Fitting a minibinder to a GIY-YIG nuclease family protein

The surface covered by this binder centres on the end of a helix and the loop that follows it, where hydrophobic side chains lie beside exposed backbone. It belongs to a GIY-YIG nuclease family protein from Chloroflexota, and the binder is a helical miniprotein of 85 residues. Each effect reported here is computed from a predicted structure, and nothing is measured.

Target sequence: MRKGADLAYHWATMCVLTLPIDRRDRELESIPSAPGTYVLILRVEASVRLQIGRLGRFDVPPGGYAYVGSAFGSGGLRGRLRHHLAPVRRPHWHIDWFRTAASVCEVWVAEGAAVEHAWAGHLLEQLGAFAPIPRFGASDCGCATHLIGFPQPIQYAGVIADSMAAHIPGR

Starting binder: PEYLRIFERKMERVLAELRRLAGQSPAYGRLAEETAEVLARYRRLIRSAAEAGDPELAHRHYEESRPEFDRIVQQADRVAEELRR

Predicted structure:
Amino acid sequence: MRKGADLAYHWATMCVLTLPIDRRDRELESIPSAPGTYVLILRVEASVRLQIGRLGRFDVPPGGYAYVGSAFGSGGLRGRLRHHLAPVRRPHWHIDWFRTAASVCEVWVAEGAAVEHAWAGHLLEQLGAFAPIPRFGASDCGCATHLIGFPQPIQYAGVIADSMAAHIPGR
Amino acid sequence: PEYLRIFERKMERVLAELRRLAGQSPAYGRLAEETAEVLARYRRLIRSAAEAGDPELAHRHYEESRPEFDRIVQQADRVAEELRR
Repeated sequence: MRKGADLAYHWATMCVLTLPIDRRDRELESIPSAPGTYVLILRVEASVRLQIGRLGRFDVPPGGYAYVGSAFGSGGLRGRLRHHLAPVRRPHWHIDWFRTAASVCEVWVAEGAAVEHAWAGHLLEQLGAFAPIPRFGASDCGCATHLIGFPQPIQYAGVIADSMAAHIPGR
Repeated sequence: PEYLRIFERKMERVLAELRRLAGQSPAYGRLAEETAEVLARYRRLIRSAAEAGDPELAHRHYEESRPEFDRIVQQADRVAEELRR
């Protein structure tokens, strides 16, 4: 149960949403319009060399990828995630360029919490994690990267998601 | 860059753990030696790239060192699996 009128915006549980092709719009309706932090879980099926905005060109190995972002603008989590799940027409963010070669499989959300940097760091600390593209999504912060790669498909819906929930204030 | 130091710290932690486990099997001792060599080389290469002001070279050294470390971790997991049998 959501902690309704609590001004501290405590969020006790992460939500993990599987995004099957035929139910994506339906899953988006379950995502709150409120502000918060999110992770896009993506898969790259084959090695590819990608241009990422002005960062340059990078070799991207196949595997699982996690992109961490926040949505504290007027559309909140739902508005931001609707954009990230829509077909890429004209790239704006680094992730828009990356998504030309990667597919989004899951979304993790934490309503109300501003934990983007903590989550990006925590993911990169994982033993098999790597930074495929330095400074990805970090143009206005000091973080190393907000896109974290893993050699194997990410299967951490329980373990990593629970660990990341520990970084949410009030937990 | 922070990701370069994070990788360095991961290697340091794994090295410490392998040294602690060396009494259980000589295989952990050998893996500790391999990890120490990778870590020492990585530190030298990253420092050299930093002194040259060449972040692309630093990233290349990082990418070259990752498979070496990943192999060591995989082998350590295999040793642990064999000892549990």

From the binder's first helix, Y3, I6 and K10 lie against the target, while R9 and R13 form salt bridges with target E125. From its third helix, H59, Y62, R66 and F69 follow the target loop between L127 and P134. Each trial mutates the best design so far, called the reference.

Trial 1 pairs Y3->W with I6->A, a combination predicted to be highly detrimental to binding. In the reference, Y3 rests on target A131, P134 and A144, and I6 on target L124 and E125. The variant cannot be placed reliably. The larger ring may crowd its site, or alanine may leave a gap.

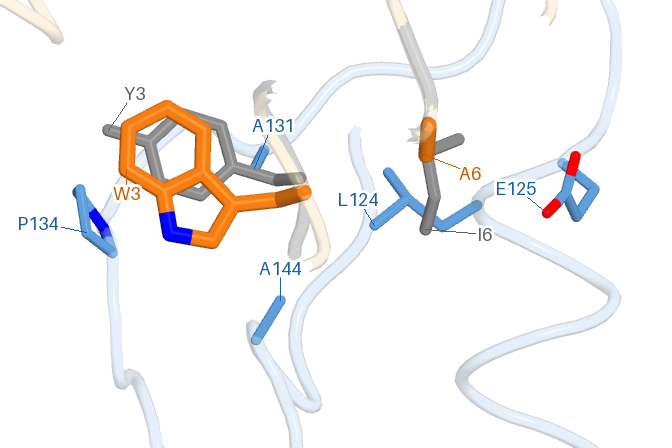
Y3->W and I6->A overlaid on the earlier pose near target L124, E125 and P134, with old side chains gray, new ones orange and target residues blue. Each close-up shows one of several predicted models, with close polar atoms joined by dashes; the text goes by what most predictions agree on, which may be fewer bonds.

Trial 2 makes K10->E and F69->M. Of the two designs, the reference is the better predicted binder by far. K10 hydrogen bonds to the backbone of target L124, Q126 and A129, and F69 covers target L127. No dependable binding mode emerges for the variant. Lysine suits the carbonyl oxygens exposed at a helix end, which glutamate would repel, though the F69 mutation may also contribute.

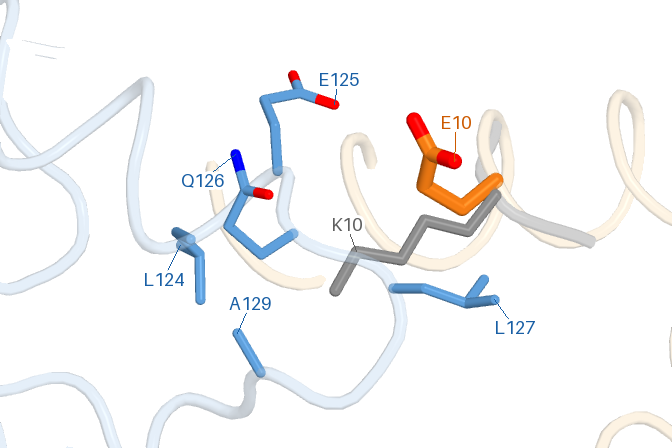
K10->E overlaid on the earlier pose beside target L124, Q126 and A129.

Trial 3, E63->I, is predicted to enhance affinity greatly over the reference. The glutamate in the third helix only grazes target P132. Isoleucine settles against target F130, and binder Y62 gains packing on target A131. A hydrophobic side chain probably suits the aromatic surface better than a charge that prefers water. This variant becomes the reference.

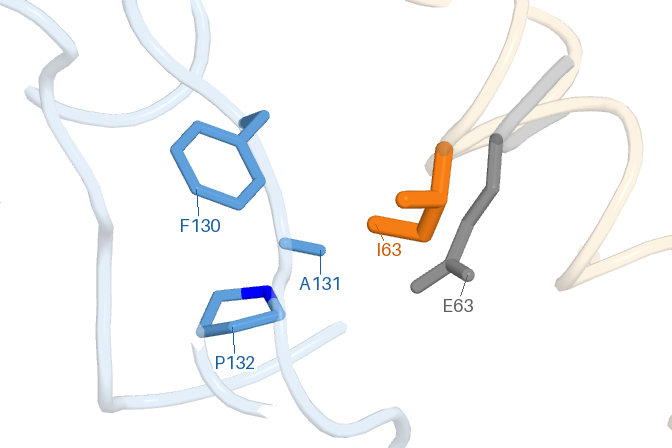
E63->I with target F130, A131 and P132.

After R9->N and H59->V in trial 4, the binder is expected to bind much more loosely. The mutations remove the charge that pairs with target E125 and the ring that lies on target P134 and hydrogen bonds to the backbone of P132. The variant's position is uncertain, and either loss could be responsible.

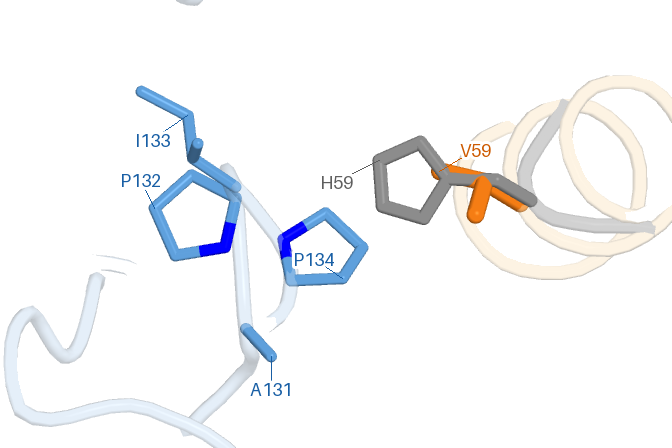
H59->V overlaid on the earlier pose near target P132 and P134.

Trial 5 tests Y62->H, which is computed to be strongly detrimental. Histidine keeps the contact with target F130 and the hydrogen bond to the backbone of A131, but no longer packs against A131. The smaller ring may fill this spot less well in this design, even though binder H59 gains packing on target P132.

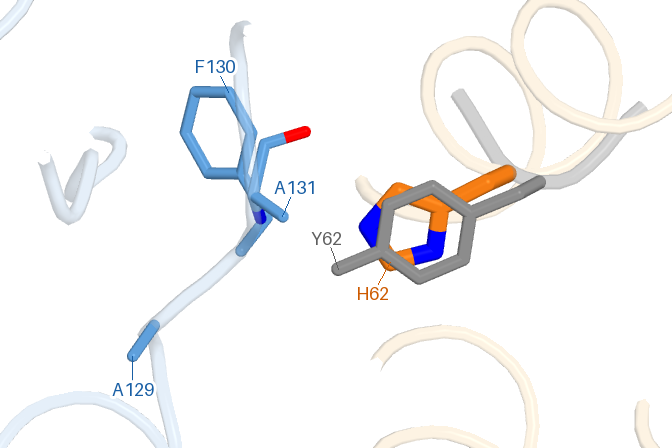
Y62->H with target A129, F130 and A131.

Trial 6 combines E2->K and Y3->L, and the prediction prefers the reference to the variant. E2 only brushes target A144, whereas K2 hydrogen bonds to the backbone of target G142. L3 keeps tyrosine's partners, target A131 and P134, and adds L124 and A144. Binder Y62, however, loses its packing on target A131, which may offset those gains. More contacts need not mean a better interface.

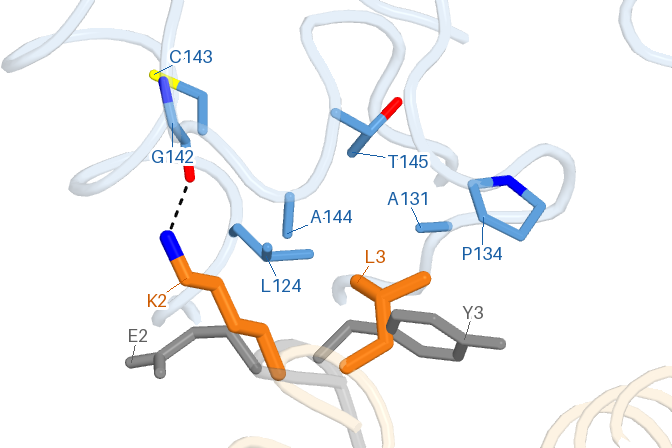
E2->K and Y3->L with target L124, A131, P134, G142 and A144.

In trial 7, R66->A with V73->I is predicted to enhance affinity. Alanine gives up arginine's hydrogen bond to the backbone of target A129 but stays on F130, and isoleucine, like valine, meets target L127. Binder D70 and Q74 now reach target P151 and Q152 respectively, while binder F69 leaves target L127. The third helix may sit more comfortably, though neither mutation can be credited alone. Both carry forward.

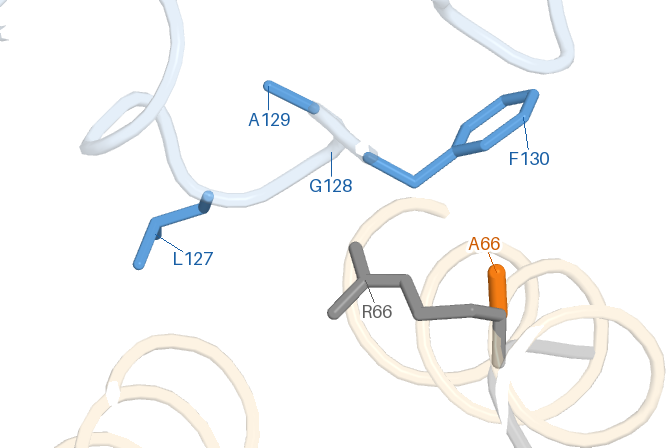
R66->A with target L127, A129 and F130.

With F7->Q and Y62->H in trial 8, the binder is expected to bind tighter. F7 has no consistent target contact, and Q7 just skims target A129. This time H62 keeps all of tyrosine's contacts, including the packing on target A131, and binder I63 adds target P61 and P132, although binder Q74 loses target Q152. The contrast with trial 5 suggests that histidine depends on its surroundings, whether Q7, the mutations of trial 7 or both. This variant is the new reference.

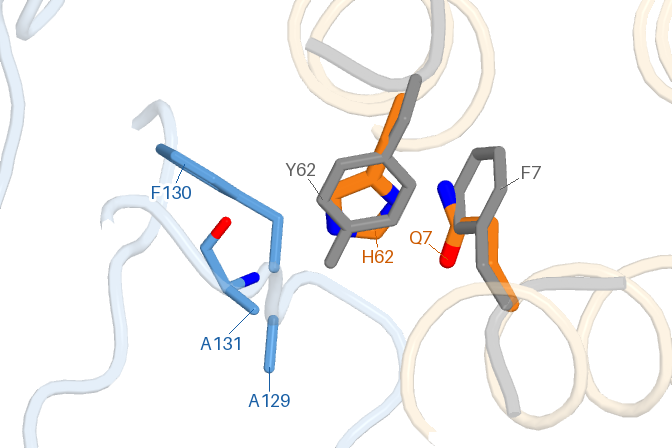
F7->Q and Y62->H with target A129, F130 and A131.

Trial 9, I73->D, is very detrimental to modelled binding. Aspartate still touches target L127, but the binder shifts. Its M11 now meets that leucine too, while H62 loses packing on target A131 and I63 on target P132. Pressing a carboxylate against a leucine is probably costly enough to disturb the wider fit.

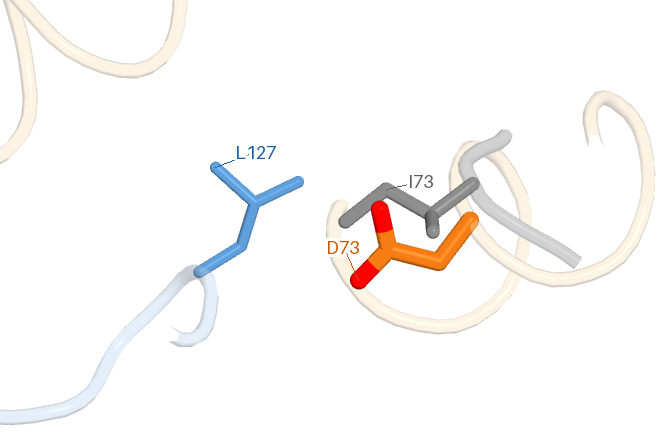
I73->D beside target L127, with the old binder overlaid on the new pose.

Trial 10 introduces I63->F and D70->E. Between variant and reference, the reference is much the stronger predicted binder. F63 keeps target P61 and F130 but trades P132 for target D59, and E70 adds target Q152 to the existing P151 contact. The ring may be too bulky, but the contacts do not clearly explain so large a drop.

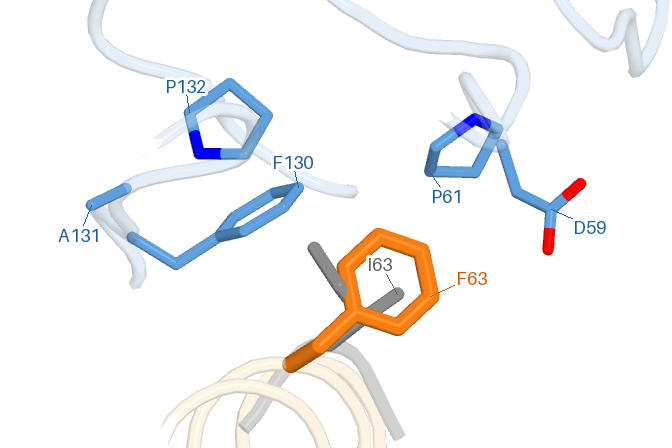
I63->F with target D59, P61, F130 and P132.

Trial 11, K10->W, is predicted to reduce affinity sharply. Tryptophan cannot reproduce the way lysine's amino group bridges the backbone of target L124, Q126 and A129, and no convincing complex results. As a lone mutation, it points directly to the importance of K10.

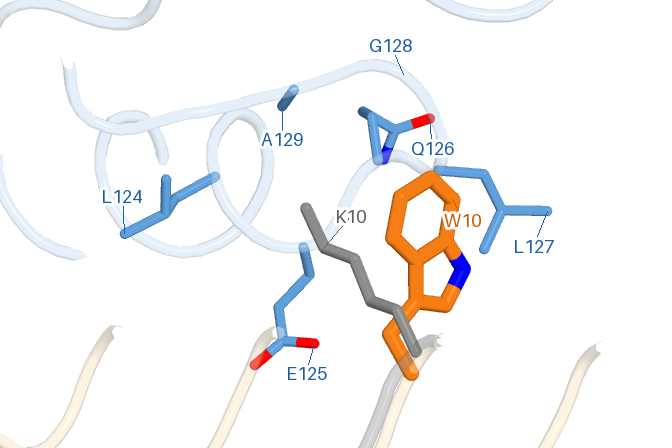
K10->W overlaid on the earlier pose along target L124 to A129.

After Y3->K and R9->W in trial 12, expected binding is far looser, and the variant has no reliable placement. In the reference, R9 hardly reaches target E125, whereas Y3 rests on target A131 and P134. Putting a charge on that nonpolar patch is a plausible cause, but the tryptophan may also interfere.

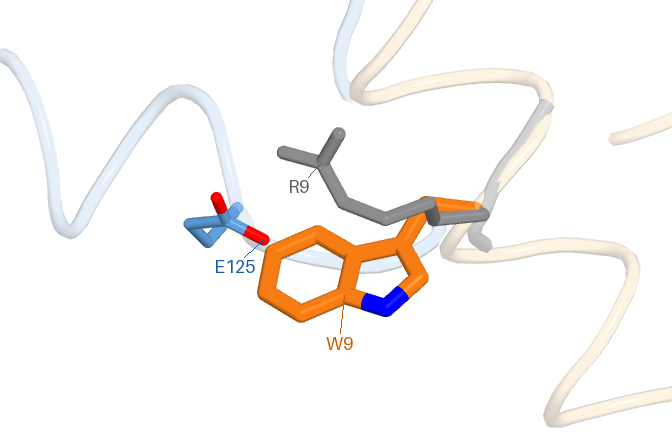
R9->W overlaid on the earlier pose near target E125.

Trial 13 makes I63->L, which is about neutral for predicted binding. Leucine stays on target F130 while letting go of P61 and P132, suggesting that covering F130 is this position's main job. The reference keeps isoleucine.

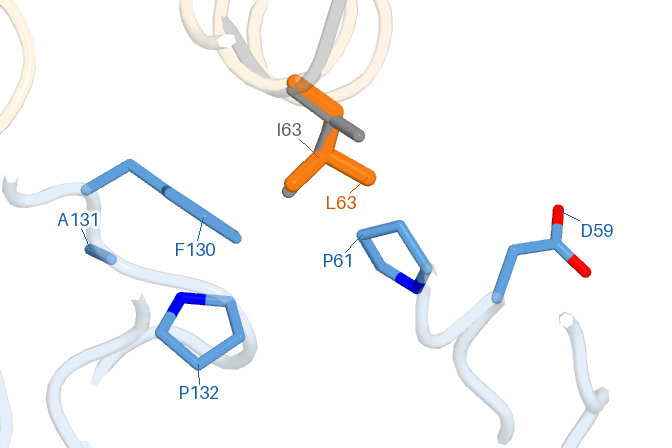
I63->L with target P61, F130 and P132.

Trial 14 joins K10->W to P67->A, and the reference has far better computed binding than the variant. P67 only grazes target P151, while K10 holds the target backbone around L124 to A129. The variant's pose is unresolved, and trial 11 suggests that the tryptophan is enough to explain this.

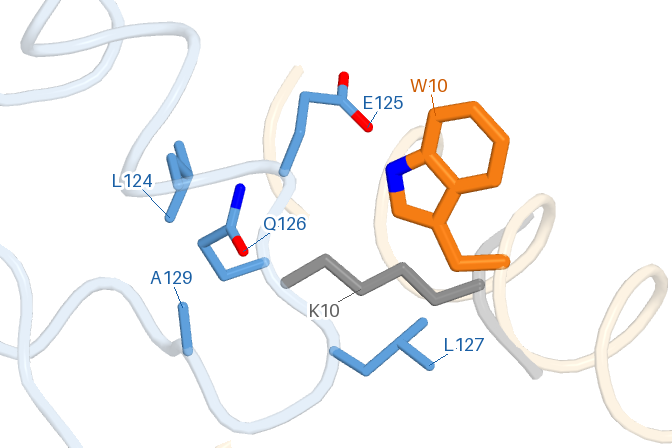
K10->W overlaid on the earlier pose near target L124, Q126 and A129.

In trial 15, R9->W with H59->K is predicted to lower affinity greatly, with no trustworthy pose. R9 makes only glancing contact with target E125, but H59 lies on target P132 and P134 and bonds to the P132 backbone. A flexible lysine may replace that ring poorly, although neither mutation is tested alone.

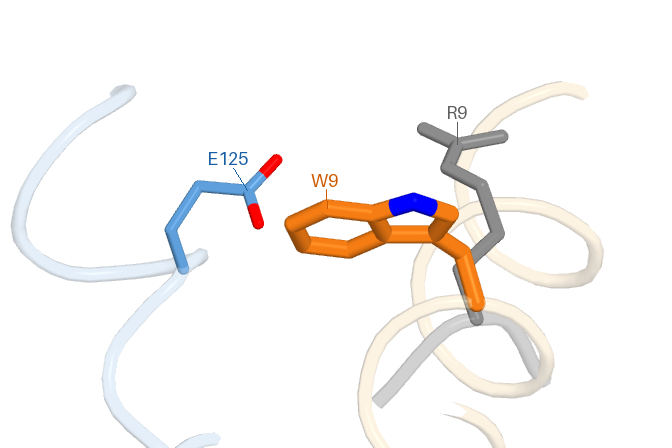
R9->W and target E125, shown on the earlier pose.

Following E2->W and Y3->N in trial 16, the binder is expected to hold much more loosely. E2 sits at the fringe near target G142 and A144, while Y3 covers target A131 and P134. The variant cannot be positioned with confidence, perhaps because a small polar asparagine cannot stand in for the ring, or because tryptophan crowds the edge.

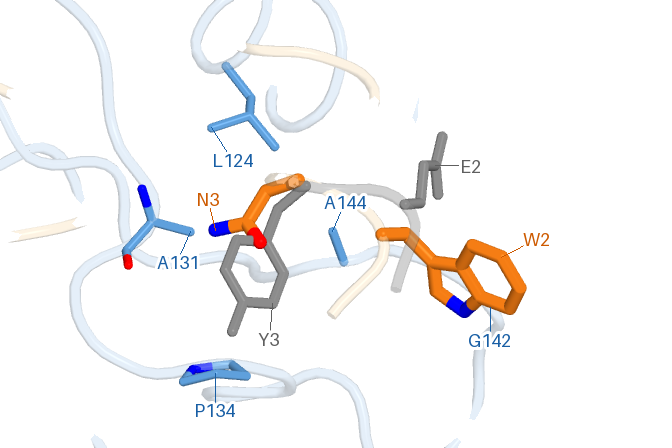
E2->W and Y3->N overlaid on the earlier pose near target A131, P134, G142 and A144.

Trial 17 pairs V14->A with D70->E, and the predicted effect on binding is roughly neutral. Alanine loses valine's contact with target L127, which binder F69 now touches again. E70 reaches target Q152 as well as P151, and binder R13 regains its salt bridge to target E125. Gains and losses may cancel, and the reference stays. That E70 is tolerated here hints that F63 is the problem in trial 10.

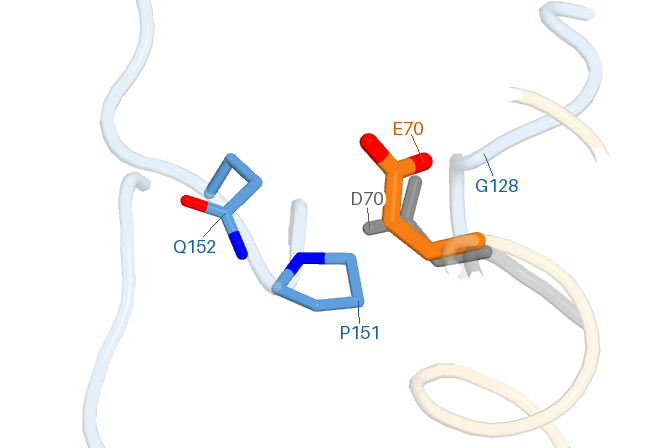
D70->E with target G128, P151 and Q152.

The best design is the one from trial 8, carrying F7->Q, Y62->H, E63->I, R66->A and V73->I. It is predicted to bind far better than the start, and its interface is modelled with confidence.

Final binder: PEYLRIQERKMERVLAELRRLAGQSPAYGRLAEETAEVLARYRRLIRSAAEAGDPELAHRHHIESAPEFDRIIQQADRVAEELRR

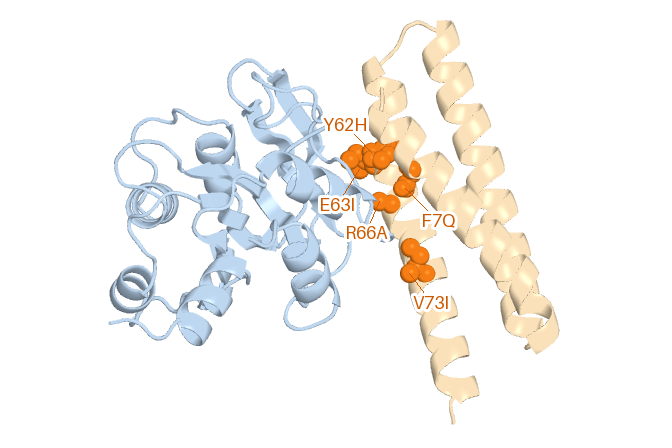
The final complex, with the target pale blue, the binder pale orange and side chains that differ from the start as orange spheres.

The predictions favor a binder that combines hydrogen bonds to the target's backbone with compact hydrophobic packing. On the binder's first helix, that means lysine at 10 for the backbone of target L124, Q126 and A129, and probably tyrosine at 3 for target A131 and P134, with I6 on target L124. On the third helix, they favor keeping H59 against target P132 and P134, and a ring at 62 that both packs on target A131 and bonds to its backbone, with histidine serving only in some surroundings. Isoleucine or leucine at 63 suits target F130. Alanine at 66 and isoleucine at 73 are favored as a pair, facing target F130 and L127.

The clearest things to avoid are an acidic side chain at binder position 63 or 73 and a bulky replacement for K10. Less certainly, because the evidence comes from paired mutations, the predictions also discourage phenylalanine at 63, tryptophan at 9 and the loss of Y3 or H59.